The target is the YgjP-like metallopeptidase domain-containing protein from Wohlfahrtiimonas.

Target sequence: MTNIDWVVIKKPIKHLYIRIQRDGQVCVSAPEHLSQAALEAALLHHEPWVLTKLAAFDAAKTTDGVYLWGQPYVGEGDLDALYRQALNAAIPPLLEKWLPIMGVTLNEWRLKKMKTRWGTCNPRAQRIWLNVYLAAYPQECLEYVVVHELTHLLEASHNHRFKALMTHFLPDWRARAELLKTSRHTI

Starting minibinder sequence: QYYEQILMIAGNYNFYIDIELDDDGNLKIYLEVEYKGDDDDYFEEEVFESLEDLADYIYDEFGVDFEIN

Predicted starting complex, target first:
């Protein structure tokens, strides 16, 4: 099934490390006392992560073009500025809609290029961060991520209650999440 | 763009570390921490500009040695 060429090196270290190097080589630094059975189990368990990262590495070698709100964009200029402008226009109306519906307050929101996440929520600061790259996807994806991060003001964990809240507020949230799964980012 | 991607497995914590260079050649290090409990997952994202700062953070917050080698 998989063709991962694991390069395993035993070292006097405390923890197991799986590294994907710049050239795509997968190196494992394993504690000297870790049993072979425990090592093999850990590698099997984390194989999906490695495969996902290797697939993203290969995809990064191929340019797909520029998208705005899910549509091909044919324009010149600074892509970061384009996306920030689009998001600065789109996010305030979403917050104006959803804050009253969800019964929550928010002190601030900010935009950041995030490598692994579409957004984050700090409930104590009542602050959310939203990924600049959301502007590349259909606007319903932006709404999904906004509602998702605001839901963390009501439930911190991605447990059954969180999913019930998401279904209550945004019944089609799973379909919108599926549109985002073509990216290396997670929610 | 990616310089190196590291998964450190320490007890019930998974530390996902993405190391890249920005446009100016400076390091940007992204940390995601995941706790593998029964039904509870913890996610924390932080950004660092050096491996030393990353290692200090992991030790201070989790009591875990990130072994830079």
């Amino acid at each position: 099934m998989t063709n991962i060429d694991w390069v395993v090196i035993k070292k006097p270290i405390k923890h197991l490390y799986i590294r994907i190097q710049r050239d795509g080589q997968v190196c494992v630094s394993a504690p000297e006392h870790l049993s072979q059975a425990a090592l093999e189990a850990a590698l099997l368990h984390h194989e999906p992560w490695v495969l996902t990262k290797l697939a993203a590495f290969d995809a990064a070698k191929t340019t797909d073009g520029v998208y705005l709100w899910g549509q091909p964009y044919v324009g010149e200029g600074d892509l970061d500025a384009l996306y920030r402008q689009a998001l600065n226009a789109a996010i305030p109306p979403l917050l104006e809609k959803w804050l009253p519906i969800m019964g929550v307050t928010l002190n601030e929101w900010r935009l950041k290029k995030m490598k692994t996440r579409w957004g984050t929520c700090n409930p104590r600061a009542q602050r959310i961060w939203l990924n600049v790259y959301l502007a590349a996807y259909p606007q319903e994806c932006l709404e999904y991520v906004v509602v998702h991060e605001l839901t963390h003001l009501l439930e911190a964990s991605h447990n059954h209650r969180f999913k019930a809240l998401m279904t209550h507020f945004l019944p089609d949230w799973r379909a919108r999440a599926e549109l985002l799964k073509t990216s290396r980012h997670t929610i | 763009q990616y310089y190196e991607q590291i998964l450190m497995i320490a007890g019930n914590y998974n530390f996902y570390i993405d190391i890249e260079l920005d446009d100016d050649g400076n390091l940007k290090i992204y940390l995601e921490v995941e706790y593998k409990g029964d039904d509870d997952d913890y996610f924390e994202e932080e950004v660092f500009e050096s491996l030393e700062d990353l290692a200090d953070y992991i030790y201070d917050e989790f009591g875990v040695d990130f072994e830079i080698n």

All structures and changes in binding described here are predicted, not measured.

Engineered into the starting design, our first parent, Tyr2→Glu + Tyr16→Glu + Asp18→Asn is predicted to loosen binding. In the binder's second strand, Glu16 keeps the tyrosine's contact with target Trp49 and adds a hydrogen bond to it and a salt bridge to Lys53. Neutral Asn18, however, lets go of target Lys115, while loop position 2 still only grazes Arg22. The binder also shifts, and its Glu32 parts from target Arg117. New polar bonds need not improve an interface as a whole.

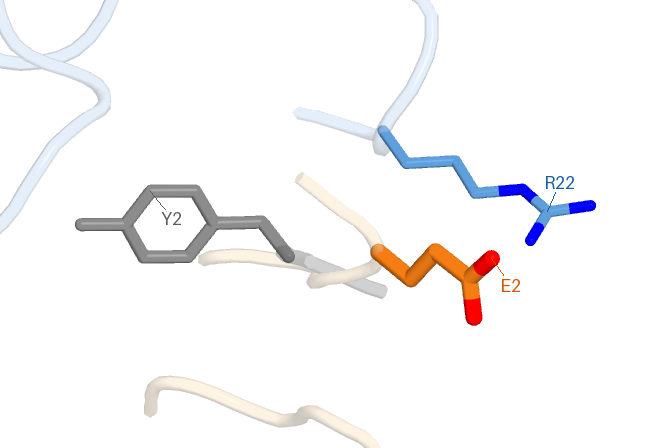
Tyr2→Glu near target Arg22, with the old binder overlaid on the new pose, the old side chain gray, the new one orange and target residues blue. Only one of the repeated predictions is pictured each time, with dashes for its possible hydrogen bonds; the text follows the consensus of the predictions, so the two can differ.

The modelled interface for Tyr3→Leu + Met8→Phe + Val64→Ala is likely worse than the parent's. Leu3 retains the backbone hydrogen bond to target Arg22, and Phe8, in the first strand, lies against His15 and Tyr17 as methionine did. Loop residue Ala64 loses valine's contact with target His15, plausibly because it is too short. The binder moves too, and its Glu67 drops a hydrogen bond to the target's Lys14 backbone.

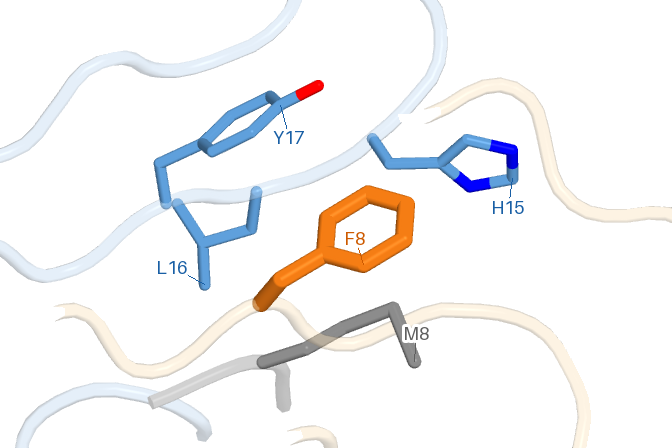
Met8→Phe with target His15, Leu16 and Tyr17.

Under Phe43→Tyr + Phe66→Trp + Glu67→Arg, the interface is expected to weaken. The variant cannot be placed reliably, so we reason from the parent, where Phe43 rests on target Arg117 and Phe66 on Tyr17. Glu67, in the binder's C-terminal loop, hydrogen-bonds to target Tyr17 and the backbone of Lys14 and His15. Arginine cannot replace a carboxylate as an acceptor of such bonds, though the two enlarged rings may also contribute.

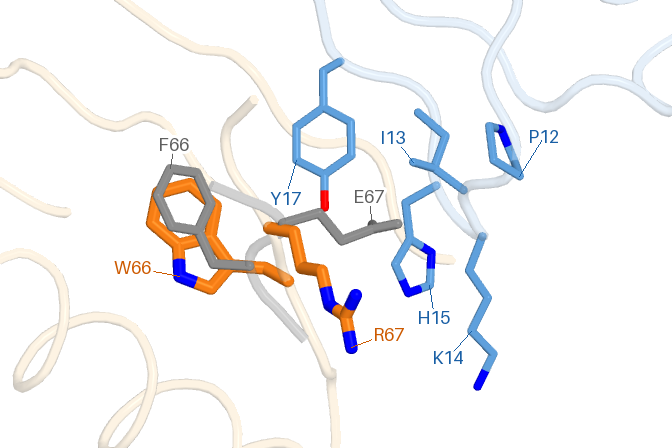
Glu67→Arg + Phe66→Trp with target Pro12, Ile13, Lys14, His15 and Tyr17.

The binder bearing Tyr2→Phe + Ile6→Leu + Ile9→Leu + Glu45→Gln is predicted to fall far short of the parent. Its position on the target is uncertain. In the parent's first strand, Ile6 leans on target Arg19, while Ile9 pairs backbones with Leu16 and touches both Leu16 and His46. Leucine favors strands less than β-branched isoleucine does, which could unsettle this pairing. The changes to Tyr2, near target Arg22, and Glu45, against Arg117, cannot be excluded as causes.

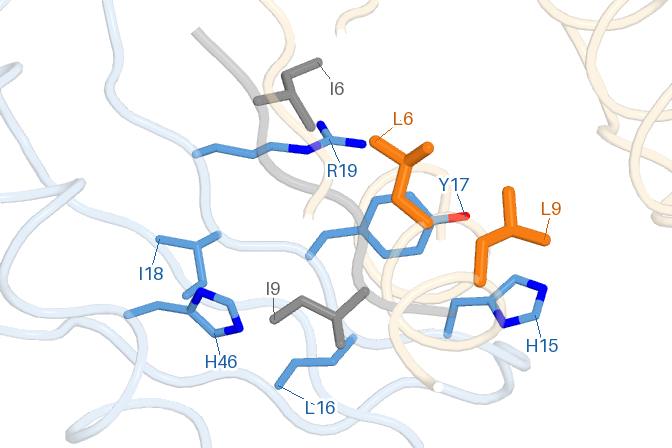
Ile9→Leu + Ile6→Leu overlaid on the parent's pose, with target residues His15 through Arg19 and His46.

Relative to the parent, Tyr30→Leu + Glu32→Asp makes a roughly equivalent binder in the prediction. In the third strand, Tyr30 had touched target Lys115, while Glu32 hydrogen-bonded to Thr116 and formed a salt bridge with Arg117. The binder shifts, and neither shorter replacement holds a lasting contact, which suggests these interactions are dispensable here. The starting design remains the parent.

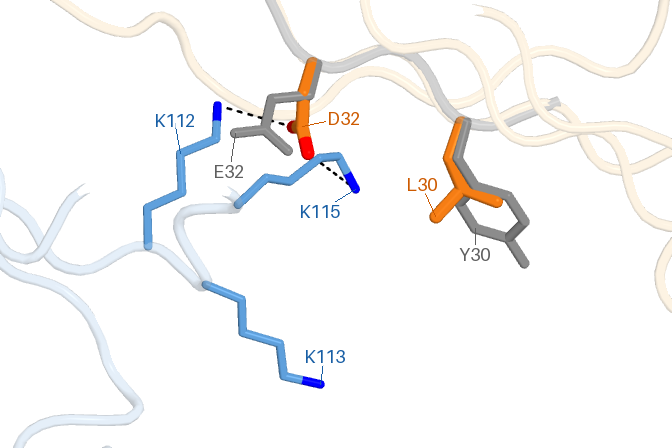
Glu32→Asp + Tyr30→Leu with target Lys112, Lys113 and Lys115, the old binder overlaid on the new pose.

Introducing Tyr2→Glu + Leu7→Tyr + Glu45→Trp + Asn69→Gln loosens predicted binding greatly. No dependable binding arrangement emerges. The parent's Leu7 sits mid-strand, pairing backbones with target Ile18 and nestling among Ile18, His46 and Trp49, where a tyrosine ring may not fit. Trp45 also puts bulk where glutamate met target Arg117. Positions 2 and 69 had only marginal contacts.

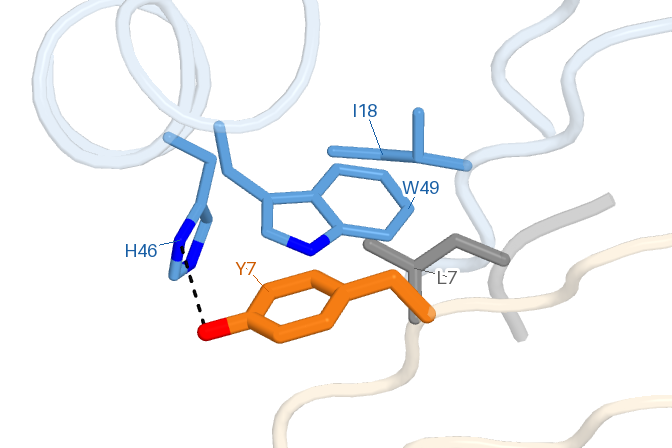
Leu7→Tyr with target Ile18, His46 and Trp49.

The computed interface for Tyr2→Asn + Lys36→Gln + Asp40→Gly is likely better than the parent's. All three sites are in loops. Where tyrosine merely brushed target Arg22, the small amide of Asn2 hydrogen-bonds to Lys115. Gln36 and Gly40 replace residues without lasting contacts and come just within reach of the target, at His45 and at Ala156 and Ser157 respectively. The new bond may help, but it is not tested alone. This variant becomes the parent.

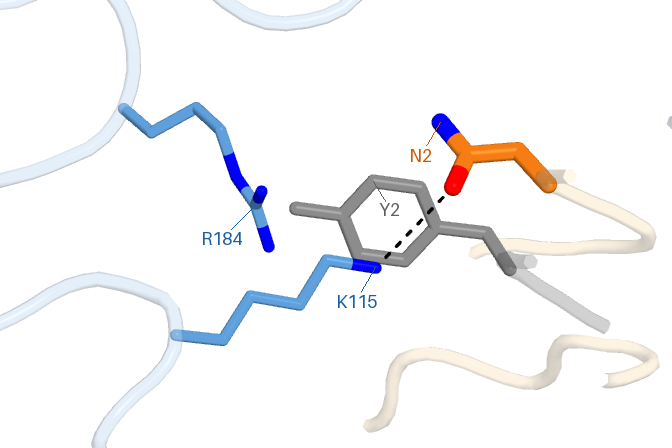
Tyr2→Asn with target Lys115 and Arg184.

With Met8→Asn + Phe43→Val, the interface is expected to become much weaker. The model settles on no trustworthy placement. In the parent, Met8 covers target His15 and Tyr17, and Phe43, in the fourth strand, covers Arg117 and Thr120. Both replacements offer less nonpolar surface, and asparagine is a poor strand former, so either could be responsible.

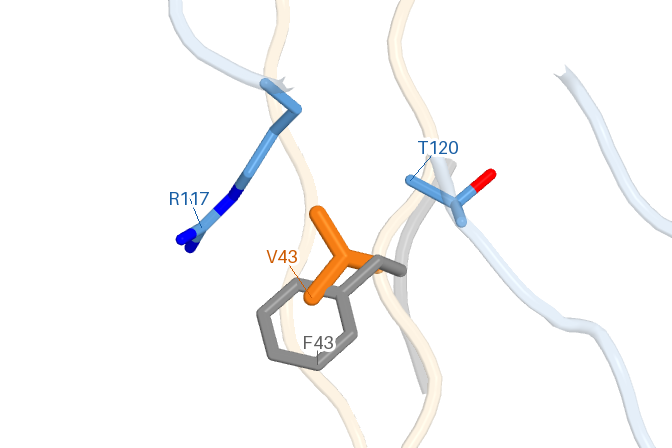
Phe43→Val overlaid on the parent's pose, with target Arg117 and Thr120.

The binder bearing Asp18→Thr + Lys28→Ala + Glu45→Lys + Asn69→Gln is predicted to outperform the parent. Thr18 gives up a salt bridge to target Lys115 and lightly touches Thr116 and Arg117. Position 45 leaves target Lys112, Met114 and Lys115, and its new lysine hydrogen-bonds to the backbone of Ile187, the target's final residue. Ala28 stays clear of the target, and Gln69 remains peripheral.

The binder resettles, losing the hydrogen bonds from Asn2 to target Lys115 and from Tyr3 to Arg22. In exchange, its Glu20 bonds to the Lys115 backbone and its Gln1 reaches Phe57. The gain may come from this overall rearrangement, and all four mutations are carried forward.

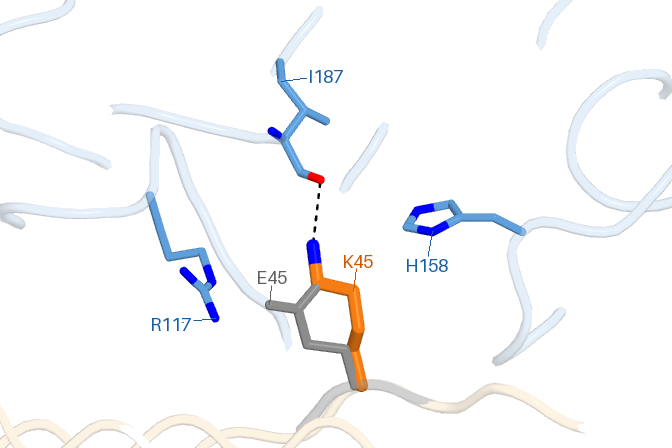
Glu45→Lys with target Arg117, His158 and Ile187, the old binder overlaid on the new pose.

Compared with this parent, Ala28→Lys + Glu49→Asp gives a poorer predicted binder. Neither residue at strand position 28 holds the target, and in the loop, Asp49 loses only a faint contact with target Arg110. These local contacts explain little. The binder shifts, however, and its Glu20 loses hydrogen bonds to the backbone of target Lys115 and Thr116, so the cost may be indirect.

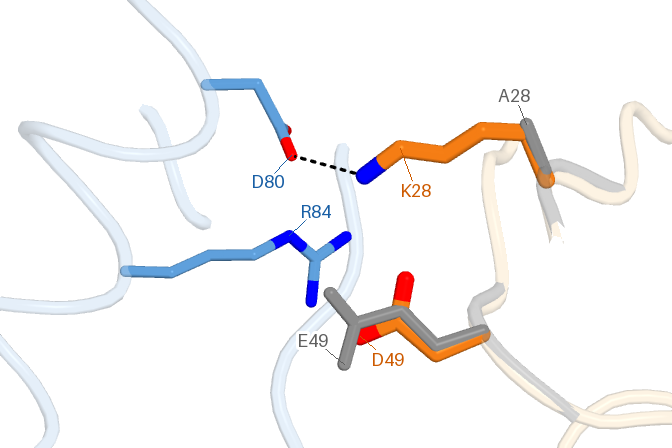
Glu49→Asp + Ala28→Lys with target Asp80 and Arg84, the old binder overlaid on the new pose.

Built into the parent, Leu7→Tyr + Leu21→Glu + Gln69→Asp sharply loosens computed binding. The variant finds no convincing position. Leu21 and Gln69 only skimmed the target, although a charge at strand position 21 could disturb the binder's own fold. Tyr7 now appears in two large losses with different companions, strengthening the inference that the space among target Ile18, His46 and Trp49 suits leucine better.

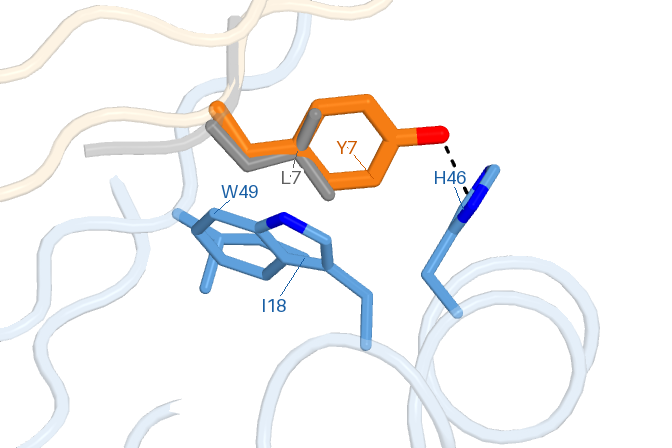
Leu7→Tyr beside target Ile18, His46 and Trp49.

The predicted interface for Glu4→Asp + Val47→Ala + Phe48→Thr + Gln69→Lys is likely inferior to the parent's. Asp4 keeps the first strand's salt bridge to target Arg19 and adds one to Arg22. In the fourth strand, Ala47 still touches target Thr120 and Trp129 and gains backbone bonds to Asn122 and Arg127. Thr48 grazes Trp129, while Lys69 drifts away from the target. These contacts do not explain the decline; removing Phe48 might cost packing within the binder.

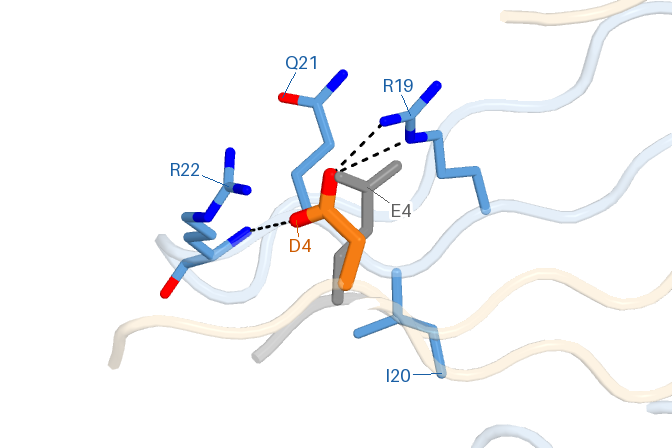
Glu4→Asp with target Arg19, Ile20, Gln21 and Arg22.

Under Asn2→Gln + Ile9→Asn + Glu67→Asn, the modelled interface becomes far weaker. Gln2 leaves target Lys115 and hardly reaches Arg22. Asn9 preserves backbone pairing with target Leu16 but loses isoleucine's side-chain contacts with Leu16 and His46. Of Glu67's network with target Ile13, Lys14, His15 and Tyr17, the shorter Asn67 retains only the bond from its own backbone to Tyr17. Backbone bonds at these two positions appear insufficient without well-fitting side chains.

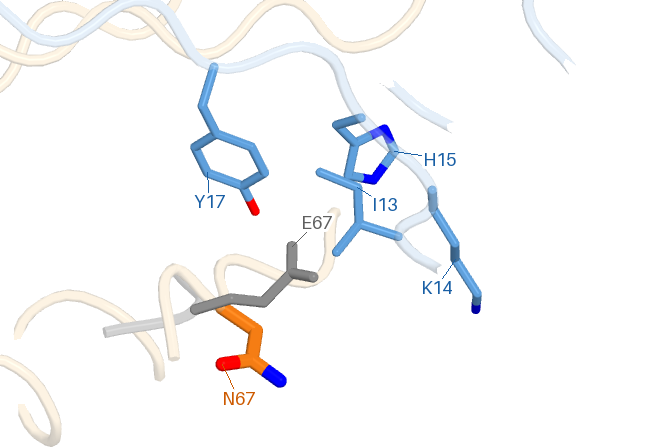
Glu67→Asn with target Ile13, Lys14, His15 and Tyr17.

The binder bearing Ile9→Phe + Ala10→Leu + Asn26→Ser is expected to underperform the parent by a wide margin. Its placement is unreliable. Asn26 had no lasting target contact, but the other mutations enlarge the first strand where Ile9 meets target Leu16 and His46, and Ala10 meets His15. Crowding is plausible. Since variants with leucine and asparagine at position 9 also fare badly, isoleucine's particular shape may matter.

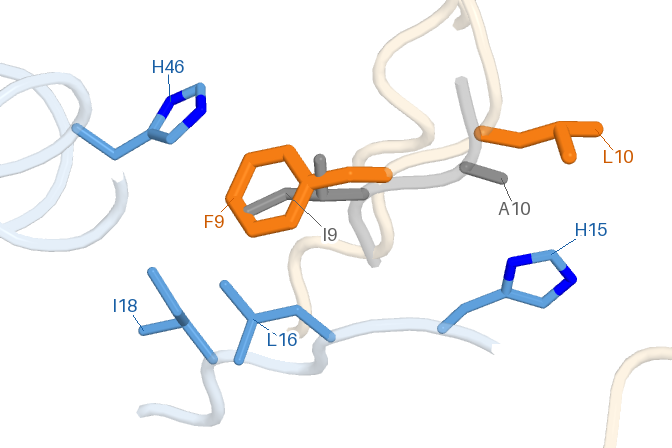
Ile9→Phe + Ala10→Leu with target His15, Leu16, Ile18 and His46.

Relative to the parent, Tyr3→Pro + Val64→Ile yields a better predicted binder. Position 3 moves from target Lys115 to Thr116, and proline may stiffen the loop leading into the first strand. Nearby, the binder's Asn2 takes over from Gln1 against target Phe57, and its Gln5 gains contact with Ile20. Ile64 keeps valine's contact with target His15 using a larger nonpolar group, consistent with the earlier decline when alanine sits here. Both mutations pass into the new parent, their contributions unresolved.

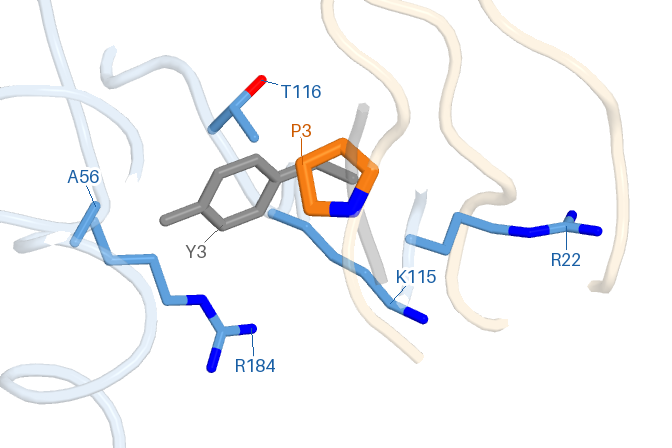
Tyr3→Pro with target Arg22, Ala56, Lys115, Thr116 and Arg184.

Engineered into that parent, Ala28→Asn + Tyr30→Phe + Ile68→Leu is predicted to loosen binding. In the third strand, Asn28 gains hydrogen bonds to target Lys112 and the Lys113 backbone, where alanine had no steady contact, and Phe30 adds Met114 to its contact with Arg117. Loop residue Leu68 stays against target Tyr17. The binder's Asp22, however, loses its salt bridge to target Lys112. That trade may be unfavorable, though the contacts do not settle the cause.

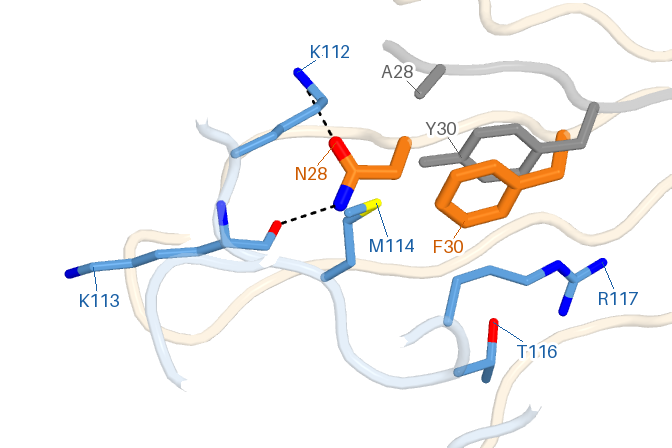
Tyr30→Phe + Ala28→Asn with target Lys112, Lys113, Met114, Thr116 and Arg117.

The best design overall therefore carries Tyr2→Asn + Tyr3→Pro + Asp18→Thr + Lys28→Ala + Lys36→Gln + Asp40→Gly + Glu45→Lys + Val64→Ile + Asn69→Gln. It is predicted to bind far better than the starting design, with a confidently modelled interface.

Final sequence: QNPEQILMIAGNYNFYITIELDDDGNLAIYLEVEYQGDDGDYFEKEVFESLEDLADYIYDEFGIDFEIQ

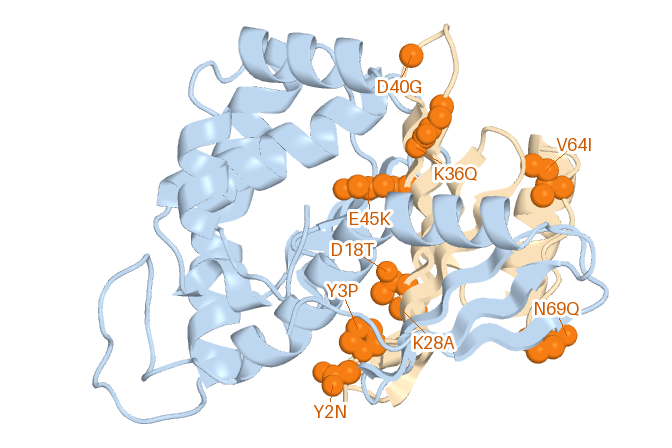
The final complex, with the target pale blue, the binder pale orange and side chains that differ from the start as orange spheres.

What does this target want? The predictions favor a binder strand whose positions 5, 7 and 9 pair backbones with target Ile20, Ile18 and Leu16. They favor aliphatic Leu7 and Ile9 toward the target's His46 and Trp49, Met8 over His15 and Tyr17, a small Ala10, and an acid at position 4 facing Arg19. In the binder's C-terminal loop, they favor a branched nonpolar residue at 64 against target His15, Phe66 and Ile68 against Tyr17, and the long carboxylate of Glu67 reaching the Lys14 and His15 backbone.

Along the target's basic stretch from Lys112 to Arg117, the preferred design uses polar and acidic binder residues: Thr18 bonds to Arg117, Glu20 to the Lys115 and Thr116 backbone, and Asp22 to Lys112. The improvements come with changes around the central strand, including Asn2, Pro3, Ala28 and Lys45, while that strand itself stays intact.

The predictions argue against aromatic rings at binder positions 7 and 9, asparagine at 8 or 9, and shortening or reversing the charge of Glu67. They also caution against judging a design by its new contacts alone. Because every variant combines mutations, each preference for a single residue remains an inference.